# Mutating a helical minibinder against a VPS9 domain-containing protein

The target is a VPS9 domain-containing protein from Bacillales, and the sequence used here may be just one domain of it. Its binding site is mostly helical, with a strip of hydrophobic side chains bordered by charged and polar ones.

Target sequence: MLVEEAKKRIEYLQEYIRMIENYTPTTMEEEAVYLYVQLESVTKVVQELNKKGYRIGNRKLTTVDVSNIIRAKPKDEMHELAKRMFTKNRKRGSRYW

The starting design, a 75-residue minibinder: SLRAEIAHLERQLREQKQVRADTKRQLREVEQAIREGDTPELEFKKNVLQEILSIAEAAIRQLEAELAAARAAAQ

In silico complex, binder last:
Amino acid sequence: MLVEEAKKRIEYLQEYIRMIENYTPTTMEEEAVYLYVQLESVTKVVQELNKKGYRIGNRKLTTVDVSNIIRAKPKDEMHELAKRMFTKNRKRGSRYW
Amino acid sequence: SLRAEIAHLERQLREQKQVRADTKRQLREVEQAIREGDTPELEFKKNVLQEILSIAEAAIRQLEAELAAARAAAQ
């Protein structure tokens, strides 16, 4: 890696930490995208949300609920990031085309 | 000039050594916080800081090699 590329990547990663630390989720949807960016696993996000007591009506959240939240039209920069990561992560697991 | 290249490499090396030092300090703080009560956010921060450290250490090795070569050429 060229030194200039290394400096740019370090700056990006430092900004990434700052973005995560400055985000204050206030809704289930915001919490879902916030957790996804950090965990990169829909299953783990579902577990954390249910553990925190989030529900859809009277039932626990499922992986379908969380994936639908992430795939929805982004509402903020964190949501955009989560959606890009989700799309990238699904492509890594499917290569037949 | 060769002297200007050496000065430039020296500045870059100092900068990357500072990044390494700051990153190591932050890793120590995060690791202590994890021992006091682990969270997904702390694990995420630790992983990103470890990546920053790895990149900085590689950049330092590259700069040290380039600087040694430039100093040898100036002899």

The binder's second helix lies along target residues V3, I10, L13 and I17, while its first helix adds contacts around target E4, K7 and I10. Each variant is made from the best design so far, the incumbent, and compared with it. Mutations always refer to the binder. All structures and binding effects here are computed, and it would take experiments to confirm them.

## I52L

Binder I52 sits midway along the second helix, nestled against target I10, L13 and Q14. Changing it to leucine moves a branch while keeping the size. The variant comes out behind in the prediction. Leucine reaches the same residues, although binder K45 loses touch with target I17. Side-chain shape may matter here as well as hydrophobicity.

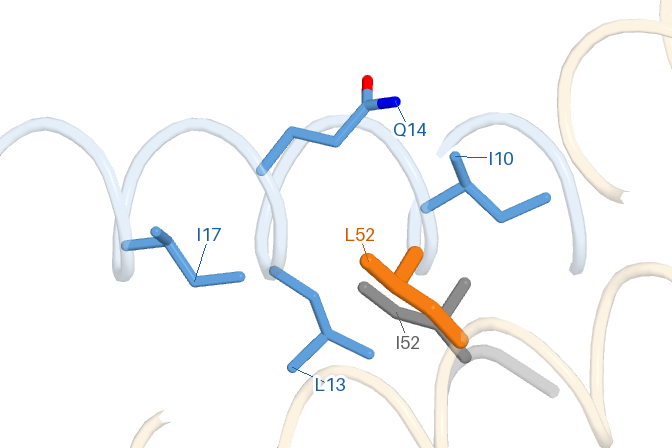
I52L beside target I10, L13, Q14 and I17, with the old side chain in gray, the new one in orange and target residues in blue. Each close-up shows one of several predicted models, with close polar atoms joined by dashes; the text counts only contacts that most of the models share.

## E31N

Asparagine replaces E31, a first-helix residue with no lasting target contact. The prediction is essentially unchanged, and the incumbent stays. Asparagine makes no steady contact either, which probably explains the indifference.

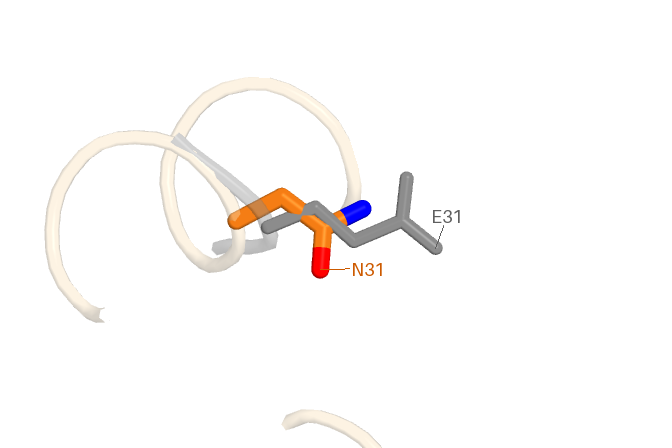
E31N, with no target residue near enough to draw.

## V48L and Q62V

On the second helix, V48 rests against target L13 and I17, and binder Q62 against target V3. With leucine and valine in their places, the variant comes out level and is set aside. Binder L48 trades target L13 for Y16 while keeping I17, and binder V62 still meets target V3. The contacts seem to be rearranged without net gain.

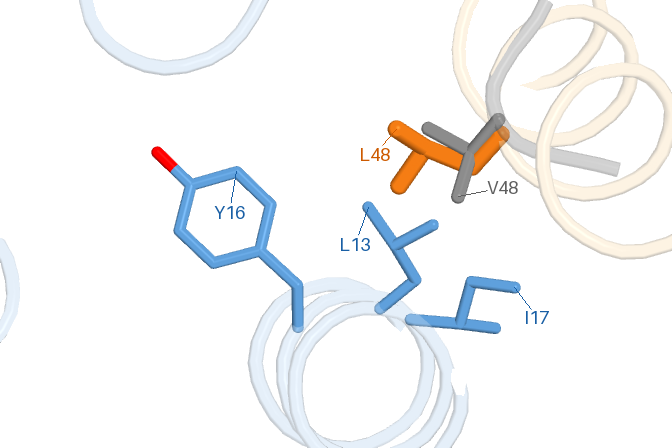
V48L with target L13, Y16 and I17.

## I52S

This mutation puts a small, polar serine where I52 meets target I10, L13 and Q14. In the prediction, it falls behind. Serine only grazes those residues, probably leaving a hydrophobic patch poorly covered.

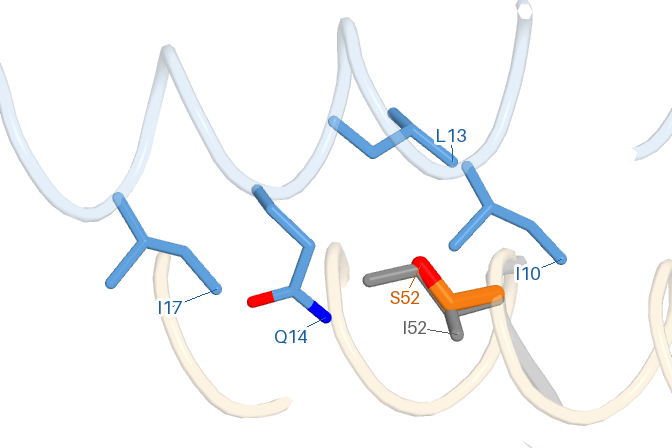
I52S among target I10, L13, Q14 and I17.

## I52S and I55A

The same serine is now paired with alanine at position 55, one turn along, where isoleucine lies against target A6, R9 and I10. The pair comes out behind the incumbent. Serine merely brushes target I10 and L13, and alanine retains only I10. Lost hydrophobic packing is the likely cause, though the alanine's own share is uncertain.

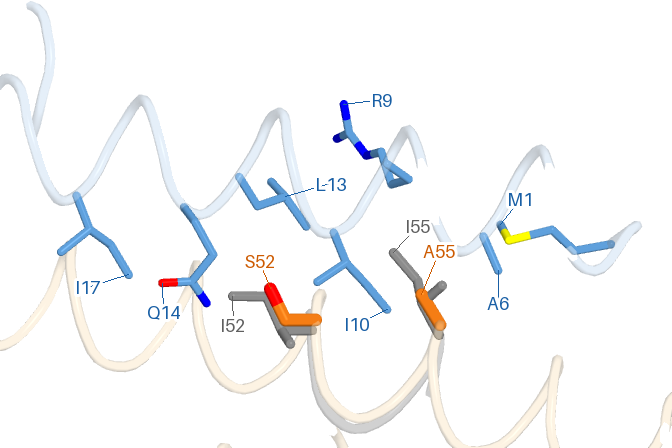
I55A and I52S with nearby target residues, including A6, R9, I10 and L13.

## E41T

Near the start of the second helix, E41 makes only glancing contact with target Y34 and Q38. Threonine here comes out ahead in the prediction, so E41T is carried forward. The new side chain forms a hydrogen bond with target Q38, and binder K45 now also leans against its salt-bridge partner, target E21. A short polar side chain may fit this edge better than a long, charged one.

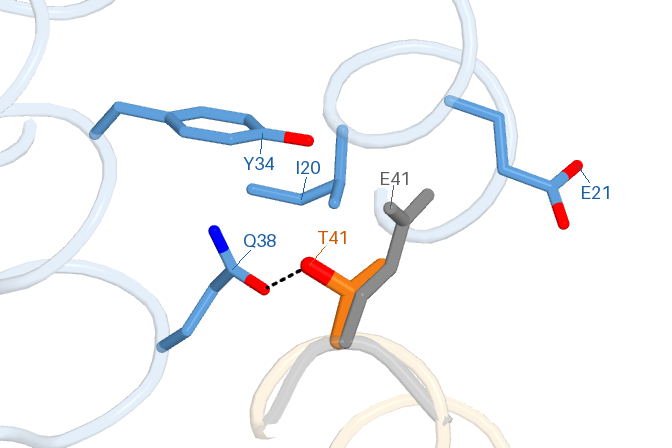
E41T near target I20, E21, Y34 and Q38.

## Q12R, K45T and E51M

Each replaced residue makes a polar contact. First-helix Q12 has a hydrogen bond to target E4. Binder K45 and E51 form salt bridges with target E21 and R9, respectively, and also touch target I17 and L13. The prediction puts the variant behind.

Arginine pairs with target E4 and touches V3, and binder D38 gains a salt bridge to target K51. However, position 45 loses steady contact, methionine keeps only target L13, and binder T41 loses its hydrogen bond. These losses plausibly outweigh the new charge pairs.

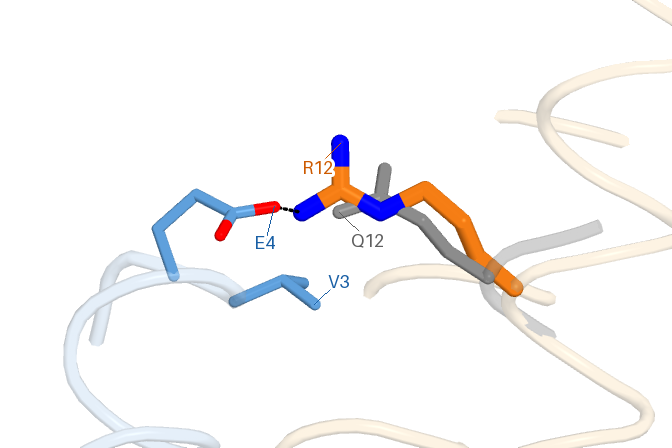
Q12R beside target V3 and E4.

## K45R, L49R and L63R

Arginine goes into three second-helix positions: K45, which contacts target I17 and E21; L49, which touches target I17; and L63, which touches target V3. Together they come out behind. The salt bridge to target E21 passes to binder R49, while R45 hydrogen-bonds to target Y34 and binder R63 stays on target V3. Binder T41 loses its bond to target Q38, so the long side chains may be disrupting a useful local arrangement.

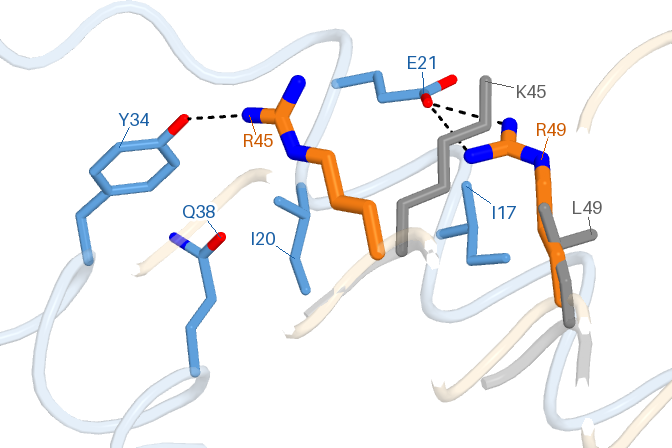
K45R and L49R with target I17, I20, E21, Y34 and Q38.

## T41V, V48Y and L63F

Valine removes the hydroxyl from T41, the hydrogen-bond partner of target Q38. Aromatic rings replace binder V48, against target L13 and I17, and binder L63, against target V3. This variant trails in the prediction.

Valine touches target I20, tyrosine adds target Y16, and phenylalanine keeps target V3. Binder Q12 also switches its hydrogen bond from target E4 to K7. The lost bond to Q38 or crowding by the tyrosine could be responsible, but neither is isolated.

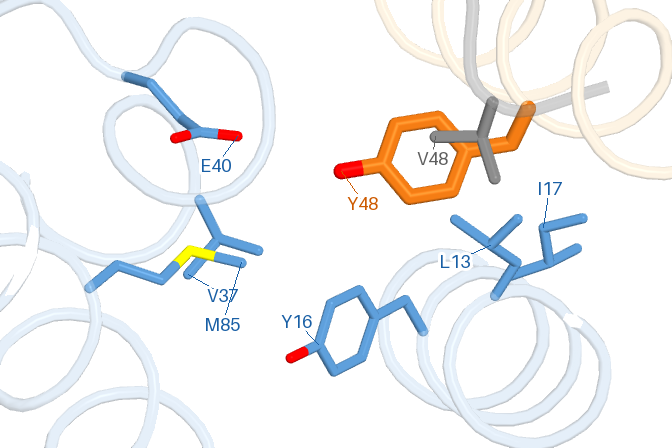
V48Y with target L13, Y16, I17, V37, E40 and M85.

## F44V and I55L

On the second helix, bulky F44 spans target Y16, I20 and Q38, while binder I55 covers target A6, R9 and I10. Changing them to valine and leucine brings the variant out ahead, and it becomes the incumbent. Valine touches only target Y16, and leucine keeps the isoleucine's partners. The contacts do not explain the gain, and neither mutation can take the credit alone.

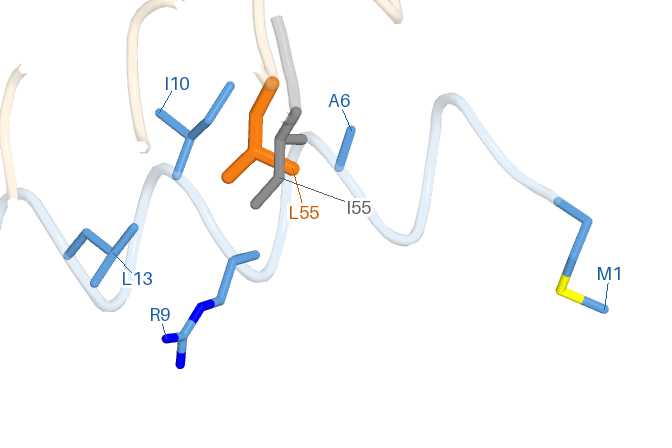
I55L against target M1, A6, R9, I10 and L13.

## Q16L, Q62T and E64Q

First-helix Q16 skims target K7 and I10. On the second helix, Q62 touches target V3 and binder E64 has no steady partner. Mutating all three makes little difference to the prediction, and the incumbent holds. Leucine only brushes the target, threonine keeps target V3, and the new glutamine stays unengaged, so the interface seems hardly altered.

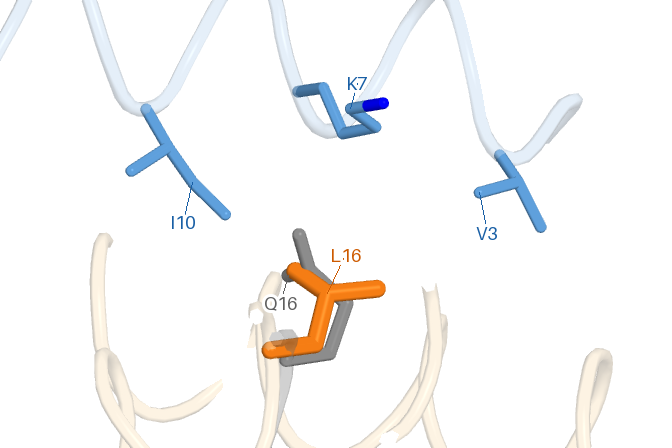
Q16L near target V3, K7 and I10.

## E51D, I52W and L55P

Aspartate, tryptophan and proline replace residues that together cover target A6, R9, I10, L13 and Q14, including the salt bridge to R9. The variant comes out far behind in the prediction. It cannot be placed reliably on the target, so its contacts are unknown. Proline may distort the helix, and tryptophan may be too large for position 52.

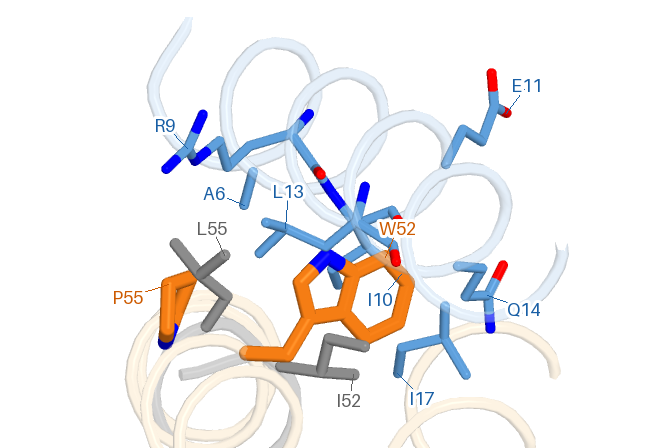
I52W and L55P laid onto the earlier design's pose, with target residues including R9, I10, L13 and Q14.

## Q12S, P40I and Q62T

In the incumbent, Q12 now hydrogen-bonds to target K7. Binder P40, at the start of the second helix, has no steady contact, and binder Q62 touches target V3. This combination moves ahead in the prediction, and all three mutations are kept.

Serine and threonine preserve the old contacts, while isoleucine reaches target E48. Nearby, binder T41 gains target I20 and binder V44 gains target Q38. Closer seating of this end of the helix is a plausible reason, although no mutation here is tested alone.

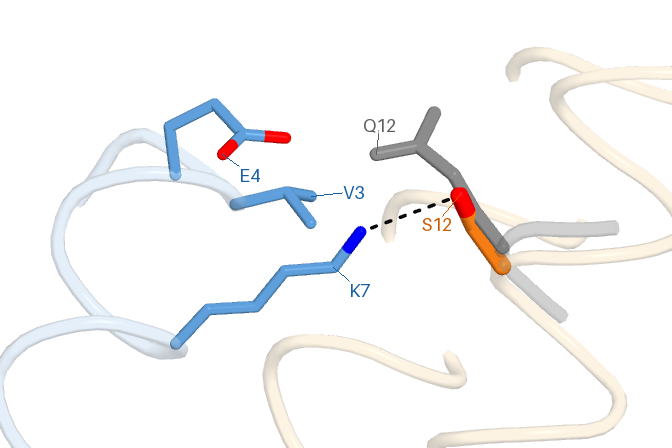
Q12S with target V3, E4 and K7.

## L49A

Binder L49 lies against target I17, and alanine trims it to a methyl group. The result is behind the incumbent. Alanine scarcely reaches I17, binder K45 shifts from target I17 to I20, and binder T41 loses target I20. The leucine's bulk probably covers I17 and helps position its neighbors.

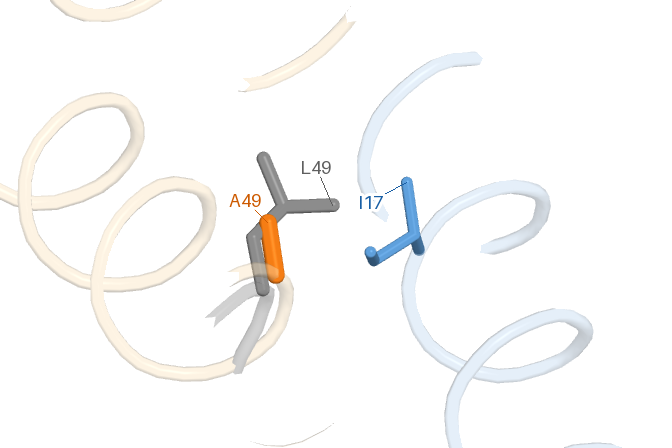
L49A next to target I17.

## E51W

Tryptophan replaces E51, which forms a salt bridge with target R9 and touches target L13. The prediction is about even, so glutamate stays. The ring keeps the L13 contact without the salt bridge, and binder L55 loses target A6. Either the charge pair contributes little or the larger nonpolar surface compensates.

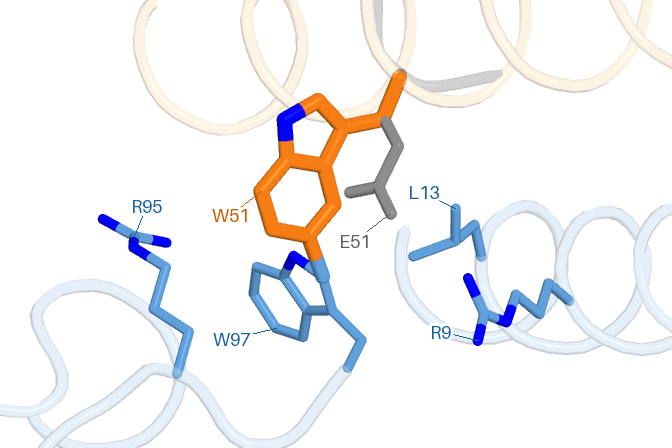
E51W with target R9, L13, R95 and W97.

## Q16D and L63Y

Binder Q16 lightly touches target K7 and I10, and binder L63 rests on target V3. With aspartate and tyrosine, the variant comes out neither ahead nor behind and is not kept. Aspartate has no steady contact, tyrosine retains target V3, and binder S12 loses its hydrogen bond to target K7. This end of the interface appears forgiving.

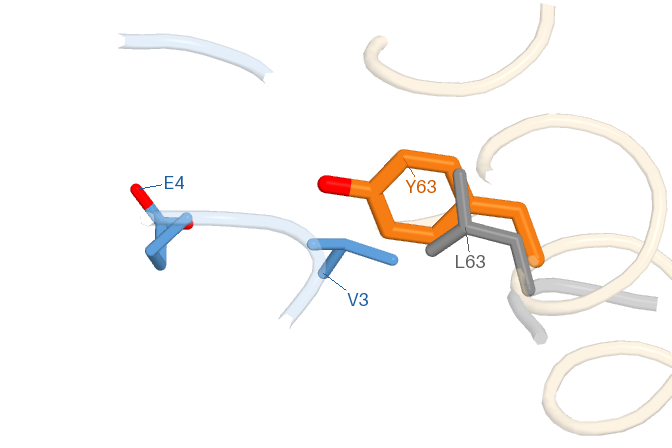
L63Y beside target V3 and E4.

## K45R and V48L

Both mutations are conservative. Binder K45 touches target I17 and pairs with E21, while binder V48 now contacts target L13, Y16 and I17. The prediction places this variant behind.

Arginine keeps the salt bridge but leaves target I17, and leucine leaves target L13. Binder T41 loses target I20 and its hydrogen bond to Q38, though it rests against Q38, and binder V44 loses target Y16. Since V48L was tolerated in an earlier pairing, the arginine or the combined bulk may be at fault.

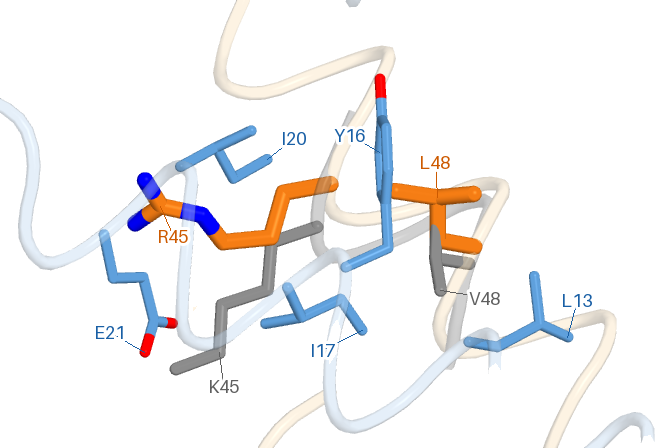
V48L and K45R with target L13, Y16, I17, I20 and E21.

## K45L

Leucine removes the charge from K45, which lies against target I17 and forms a salt bridge with E21. The variant comes out level in the prediction, and lysine remains. Leucine contacts target I17, I20 and E21, while binder T41 shifts its packing from target I20 to Q38. Nonpolar contact can apparently stand in for the salt bridge.

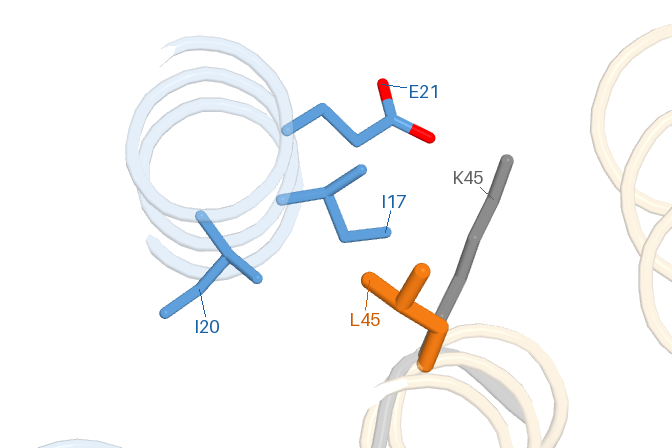
K45L against target I17, I20 and E21.

## The final design and what the target wants

The best design carries Q12S, P40I, E41T, F44V, I55L and Q62T. It comes out far ahead of the start in the prediction, with a confidently modelled interface.

Final sequence: SLRAEIAHLERSLREQKQVRADTKRQLREVEQAIREGDTITLEVKKNVLQEILSLAEAAIRTLEAELAAARAAAQ

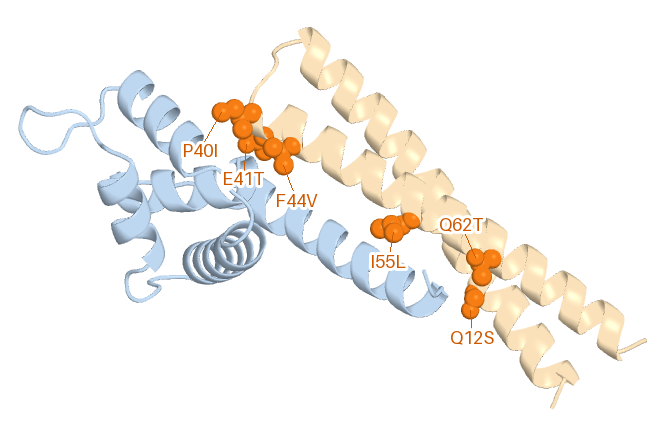
The final complex, with the target in pale blue, the binder in pale orange and side chains that differ from the start as orange spheres.

The predictions favor a helix that lays medium-sized aliphatic side chains along target I10, L13 and I17. Binder V48, L49, I52 and L55 form this core, supported by V19 from the first helix. Isoleucine is preferred over leucine or serine at 52, and leucine over alanine at 49.

Toward target Q38, they favor a short hydrogen-bonding side chain, threonine, at binder position 41. Isoleucine at 40 and valine at 44 belong to favored combinations, as does leucine at 55. Binder positions 45 and 51 accept either a salt-bridging residue or a suitable hydrophobic one, leucine and tryptophan respectively, and positions 16, 62 and 63 appear tolerant.

The predictions argue against shrinking the core, or putting proline and tryptophan into it together. They also disfavor the combinations with arginine or threonine at binder position 45, and every variant that gives up the hydrogen bond between binder T41 and target Q38 comes out behind.